# Side-chain changes in a minibinder against a DNA breaking-rejoining protein

A tyrosine on one of the target's helices stands out at this binding site, surrounded by threonine, aspartate and tryptophan side chains of the starting binder. The target is a DNA breaking-rejoining protein from Enterobacteriaceae, and the binder is a helical miniprotein of 84 residues. All structures and effects on binding are a prediction model's estimates, presumably reasonable but not measured.

Target sequence: MILGVYTPDELDDRREEREVNPAPAQHVSLADISGDNVTTTQTAQESAHNIDALADDFRDRIEAAQDVDSAKALRADIETMKATLGSALFTELKNKAVKRYYLVDARNKVEAAINSLPPSDEPDAAARFAEVERVLASSKRHLGDELHGQFSITLADMKPEYVD

Starting binder: SEERRRIEAEIRELIKELASAIEKGKSKEEINIIIDEIFDLLAKVLSKELFLIFESVLSKVDGIPSTMLDWVKWLKEDVEEANQ

In silico complex, binder last:
């Protein structure tokens, strides 16, 4: 099904008409109503809004990503959009996607450690709880203050059952 | 700059700590903390020299998580781009 989209030869043919139409959208509705200055300004503002909307969409998708594969896929999508986004937005979004990847990875590690705790009456339960505390402490930089604080409260509530 | 030199000096110290932790057989958690710190600082300065030293020491770590391999791959790409 790939062959139905386009071929490199078709793209090359389209380049021959470069500079024939230097004006952007020659059929912009503003040409019917107002002068060329207004049309040019609105076209530039529309292009800037479209790029900002794209960046906001990526920001929302990054914050919504709940697994490492989703964050990794978002980083890859952002890479394909580098030319469209420009240097500043590309760097921001790429770094945010990587930070999200790190956060989700750390959250999964802490959750797995908590979920692997034995019943509190097992002989090694206290030692196992201390290991979970170490995993949480080592994850603080990647989790950030809010999520680290939530896990800290969870462990503090559990601690009397595991450690006197 | 002074900040860059300070960061690079910190990276060198952390790489020494990593090498020592590996030699002493420290836990995976302790080793991963050091790796994460080195990674964050290298991402700020993108030094090819320090990345190569880090990569050499990192090759001695057993059982690196797949997510850490992704981290290293992305850092390597950024270092190469910055030092073309």
């Amino acid at each position: 099904m790939i062959l139905g989209v386009y071929t490199p030869d078709e793209l090359d043919d389209r380049r021959e008409e470069r500079e024939v139409n230097p004006a952007p959208a020659q059929h912009v509705s503003l040409a019917d109503i107002s002068g060329d200055n207004v049309t040019t300004t609105q076209t530039a503002q529309e292009s800037a809004h479209n790029i900002d909307a794209l960046a906001d969409d990526f920001r929302d998708r990054i914050e919504a990503a709940q697994d490492v594969d989703s964050a990794k896929a978002l980083r890859a999508d952002i890479e394909t959009m580098k030319a469209t986004l420009g240097s500043a937005l590309f760097t921001e979004l790429k770094n945010k996607a990587v930070k999200r990847y790190y956060l989700v990875d750390a959250r999964n590690k802490v959750e797995a450690a908590i979920n692997s705790l034995p019943p509190s009456d097992e002989p090694d339960a206290a030692a196992r709880f201390a290991e979970v505390e170490r995993v949480l402490a080592s994850s603080k930089r990647h989790l950030g203050d809010e999520l680290h604080g939530q896990f800290s409260i969870t462990l503090a509530d559990m601690k009397p059952e595991y450690v006197d | 700059s002074e900040e860059r030199r300070r960061i690079e000096a910190e990276i060198r110290e952390l790489i020494k700590e990593l090498a020592s932790a590996i030699e002493k057989g420290k836990s995976k958690e302790e080793i991963n903390i050091i790796i994460d710190e080195i990674f964050d600082l290298l991402a700020k300065v993108l030094s090819k020299e320090l990345f190569l030293i880090f990569e050499s020491v990192l090759s001695k770590v057993d059982g690196i998580p797949s997510t850490m391999l992704d981290w290293v791959k992305w850092l390597k790409e950024d270092v190469e781009e910055a030092n073309q």

Initially, binder helix 4 lies against target Tyr101 and its surroundings, while helix 2 meets target Ser138, Arg141 and His142. Each trial modifies the best design so far and is compared with it.

## Trial 1: D36R and D78H

Together, D36R and D78H are predicted to impair binding severely. Beforehand, binder Asp36 rests against target His142 and binder Asp78 forms a salt bridge with target Lys94; afterwards, the binder cannot be placed reliably. Removing acids from a basic surface is a plausible cause, but neither change can be blamed individually.

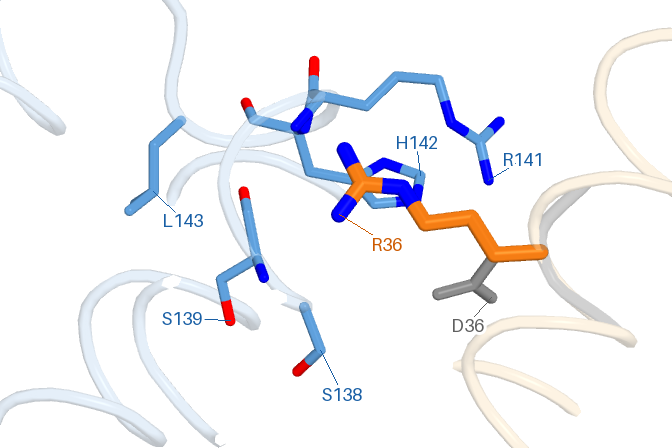
D36R laid onto the earlier pose near target Arg141 and His142, with the old side chain gray, the new one orange and target residues blue. Here and below, any dashes link polar atoms that lie close in one sampled model; only those that persist from model to model count as bonds in the text.

## Trial 2: E81Y

E81Y is predicted to be neutral and is not kept. Binder Glu81 pairs with target Lys82, whereas the tyrosine finds no stable partner and the pose shifts. This salt bridge appears dispensable.

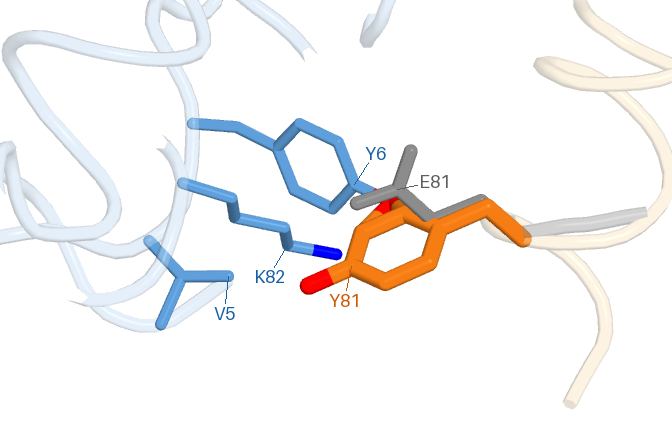
E81Y near target Val5, Tyr6 and Lys82, with the old binder laid onto the new pose.

## Trial 3: D36L and D40I

With D36L and D40I, computed binding falls sharply. The binder's aspartates meet target His142 and Arg141, the latter through a salt bridge, and their aliphatic replacements yield no dependable pose. Lost polar complementarity may be responsible, although the changes are not separated here.

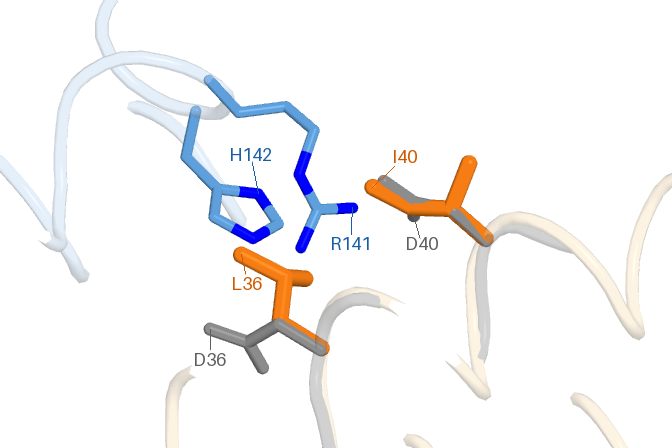
D36L and D40I laid onto the earlier pose, beside target Arg141 and His142.

## Trial 4: D40Y

D40Y is predicted to improve binding and is carried forward. Binder residue 40 gives up its salt bridge but still lies against target Arg141. An aromatic ring can interact favorably with a flat, charged guanidinium group, which may more than repay the loss.

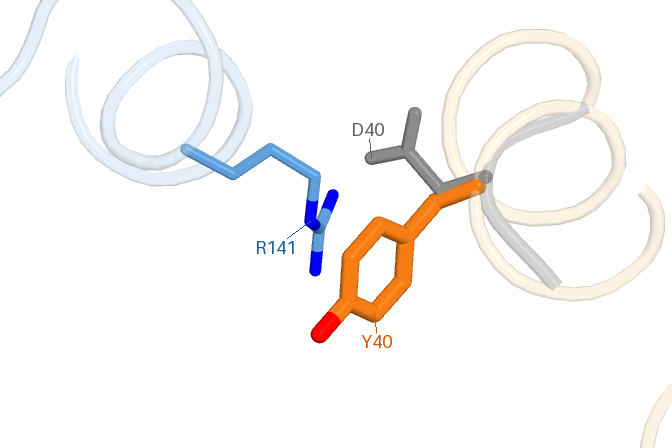
D40Y beside target Arg141, with the old binder laid onto the new pose.

## Trial 5: E29V

Computed binding goes up with E29V, which joins D40Y in the best design so far. Binder Glu29 sits close to the like charge of target Glu131. Valine keeps that contact in a shifted pose, presumably without the repulsion.

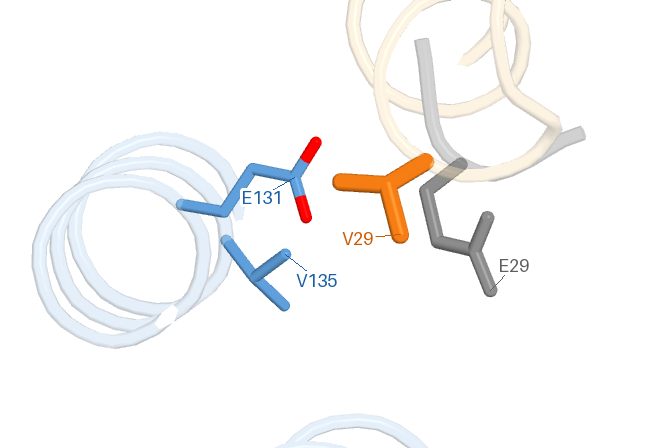
E29V with target Glu131 and Val135.

## Trial 6: I33K and S66T

The combination of I33K and S66T is predicted to be strongly deleterious. Binder Ile33 leans on target Arg134, a contact that lysine loses, while binder position 66 has no lasting partner in either form. The pose shifts, and a regained bridge from binder Asp78 to target Lys94 does not compensate. Placing lysine near arginine is the likelier cause, though it is not tested alone.

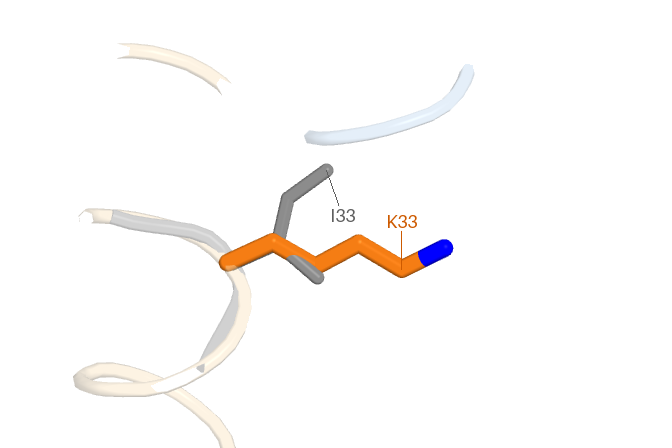
I33K, with the old binder laid onto the new pose and no target residue near enough to draw.

## Trial 7: E37W

E37W sends computed binding far down. The salt bridge from binder Glu37 to target Arg141 gives way to tryptophan packing. As the pose moves, binder Trp71 trades target His142 for Val98, and binder Asp78 pairs with target Lys94. Unlike position 40, this position seems to need a charge opposite the arginine, or to lack room for a large ring.

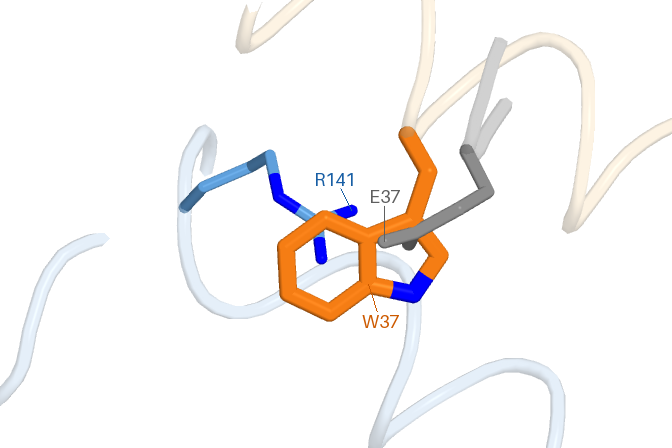
E37W beside target Arg141.

## Trial 8: S27Y

S27Y is predicted to impair binding. Both serine and tyrosine at this binder loop position only graze target Glu131, but the pose shifts and binder Val29 loses its contact with that glutamate. The added bulk may displace a useful neighbor while contributing little itself.

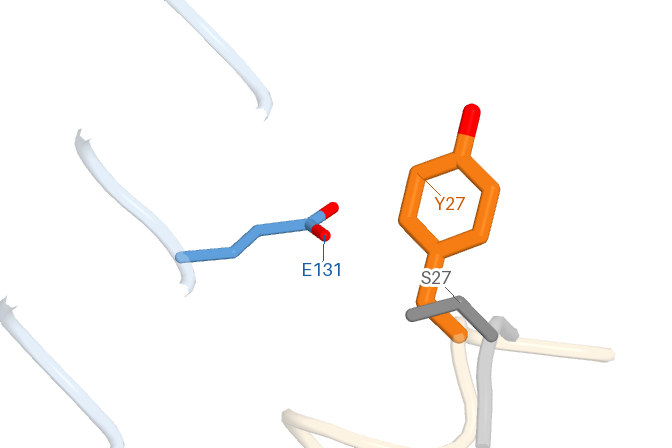
S27Y near target Glu131.

## Trial 9: T67L

Computed binding drops steeply with T67L. Binder Thr67 nestles among target Val68, Tyr101 and Asp105 and hydrogen-bonds to the aspartate; the leucine variant has no trustworthy placement. Leucine is larger and lacks a hydroxyl, so both crowding and the missing bond could contribute.

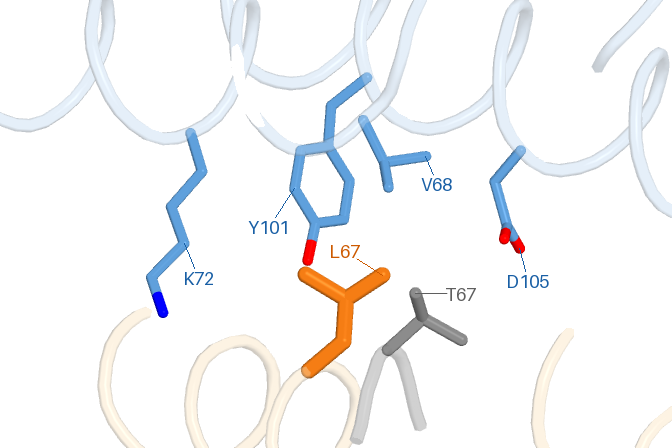
T67L among target Val68, Lys72, Tyr101 and Asp105.

## Trial 10: Y40I

Y40I is predicted to be deleterious, so the tyrosine stays. Binder Tyr40 contacts target Arg141, and isoleucine, in a shifted pose, reaches target His142 as well. Since tyrosine outperforms both aspartate and isoleucine, its advantage probably lies in the aromatic ring rather than in hydrophobicity alone.

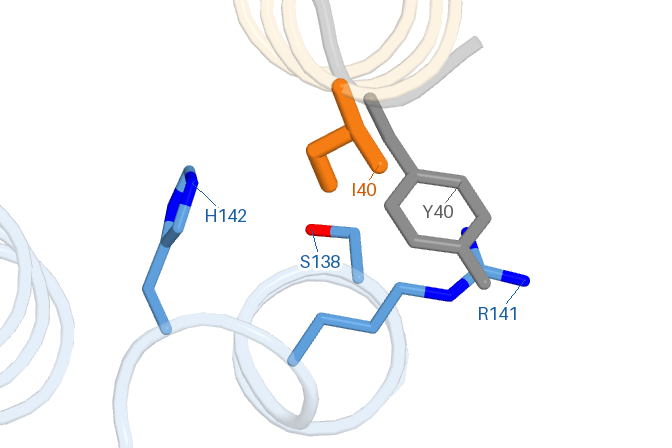
Y40I with target Ser138, Arg141 and His142.

## Trial 11: E37D

E37D leaves computed binding essentially unchanged and is not adopted. The shorter acid preserves the salt bridge to target Arg141, while the pose shifts and binder Asp78 pairs with target Arg15. Taken with E37W, this suggests that charge matters more here than exact reach.

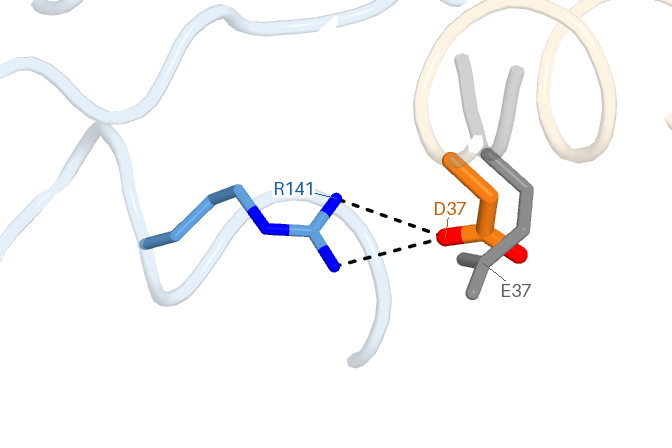
E37D beside target Arg141.

## Trial 12: W71M

W71M is predicted to be beneficial and is retained. Binder Trp71 touches target Tyr101, Tyr102 and His142 and donates a hydrogen bond to target Asp105. In a shifted pose, methionine lies against the tyrosines and the aspartate, without that bond or the histidine contact. Its flexible chain may simply fit the aromatic surface more comfortably.

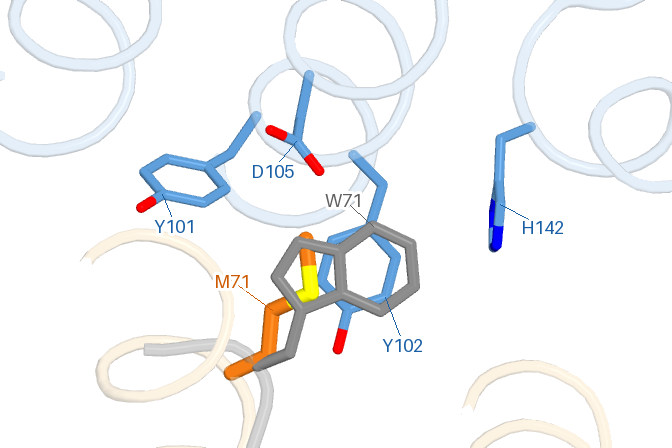
W71M among target Tyr101, Tyr102, Asp105 and His142.

## Trial 13: E10R

Computed binding holds level with E10R, which is set aside. Neither glutamate nor arginine at this position on binder helix 1 engages the target consistently, which probably explains why charge reversal matters so little.

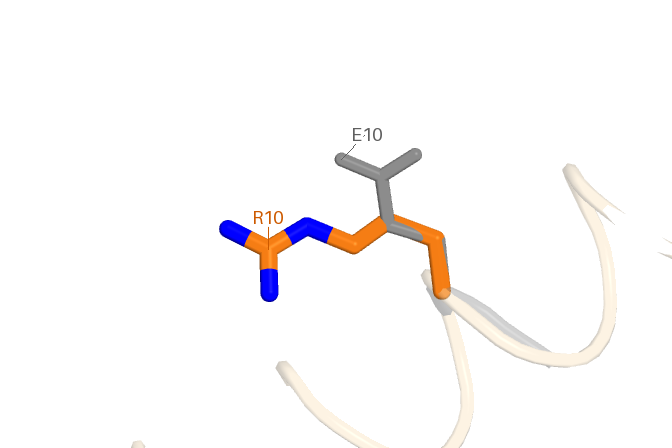
E10R, with the old binder laid onto the new pose and no target residue within drawing range.

## Trial 14: F39I

F39I is predicted to improve binding and enters the best design so far. Binder Phe39, originally against target Tyr102, has no persistent contact by this stage, and isoleucine only brushes that ring. Elsewhere, binder Glu81 regains its bridge to target Lys82, and binder Val29 loses contact with target Val135. These contacts do not clearly explain the gain.

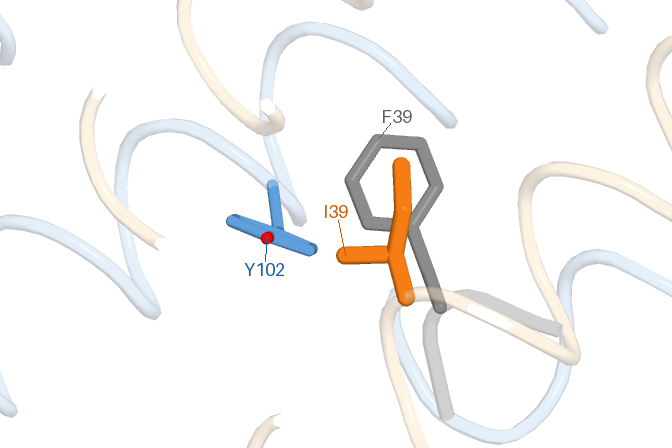
F39I near target Tyr102.

## Trial 15: E10R and E30D

Computed binding goes up when E10R and E30D are combined, and both are kept. Binder position 10 still has no regular partner. Binder Glu30 also lacks one, but Asp30 forms a salt bridge with target Arg134 as the pose shifts. Because E10R alone is predicted to be neutral in a nearly identical design, E30D probably supplies the benefit.

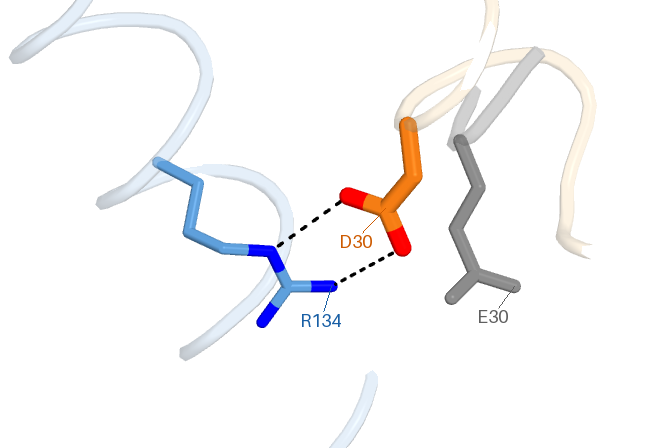
E30D beside target Arg134.

## The combined changes: E10R, E29V, E30D, F39I, D40Y and W71M

The best design overall is predicted to bind far better than the start, with a confidently modelled interface.

Final binder: SEERRRIEARIRELIKELASAIEKGKSKVDINIIIDEIIYLLAKVLSKELFLIFESVLSKVDGIPSTMLDMVKWLKEDVEEANQ

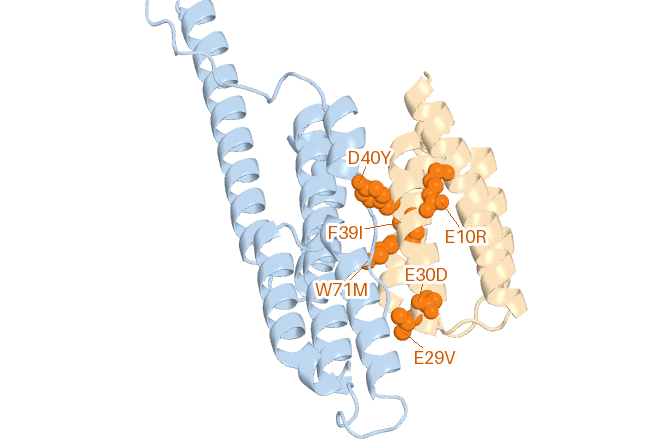
The whole final complex, with the target pale blue, the binder pale orange and side chains that differ from the start as orange spheres.

On binder helix 4, around target Tyr101, the predictions favor a small, hydrogen-bonding threonine at position 67 and a flexible methionine at 71. Binder Asp70 and Trp74 also contact that tyrosine, and binder Glu77 and Asp78 pair with target Arg75 and Lys94, although none of these is varied alone.

On binder helix 2, they favor an uncharged residue at 29 opposite target Glu131, aspartate at 30 for target Arg134, and an acid at 37 with tyrosine at 40 near target Arg141. Isoleucine is preferred to phenylalanine at 39. Paired changes suggest, less firmly, keeping a hydrophobic residue at 33 and an acid at 36.

The predictions disfavor bulky replacements at binder positions 27, 37 and 67, isoleucine in place of the ring at 40 and, more tentatively, positive charges facing the target's arginines.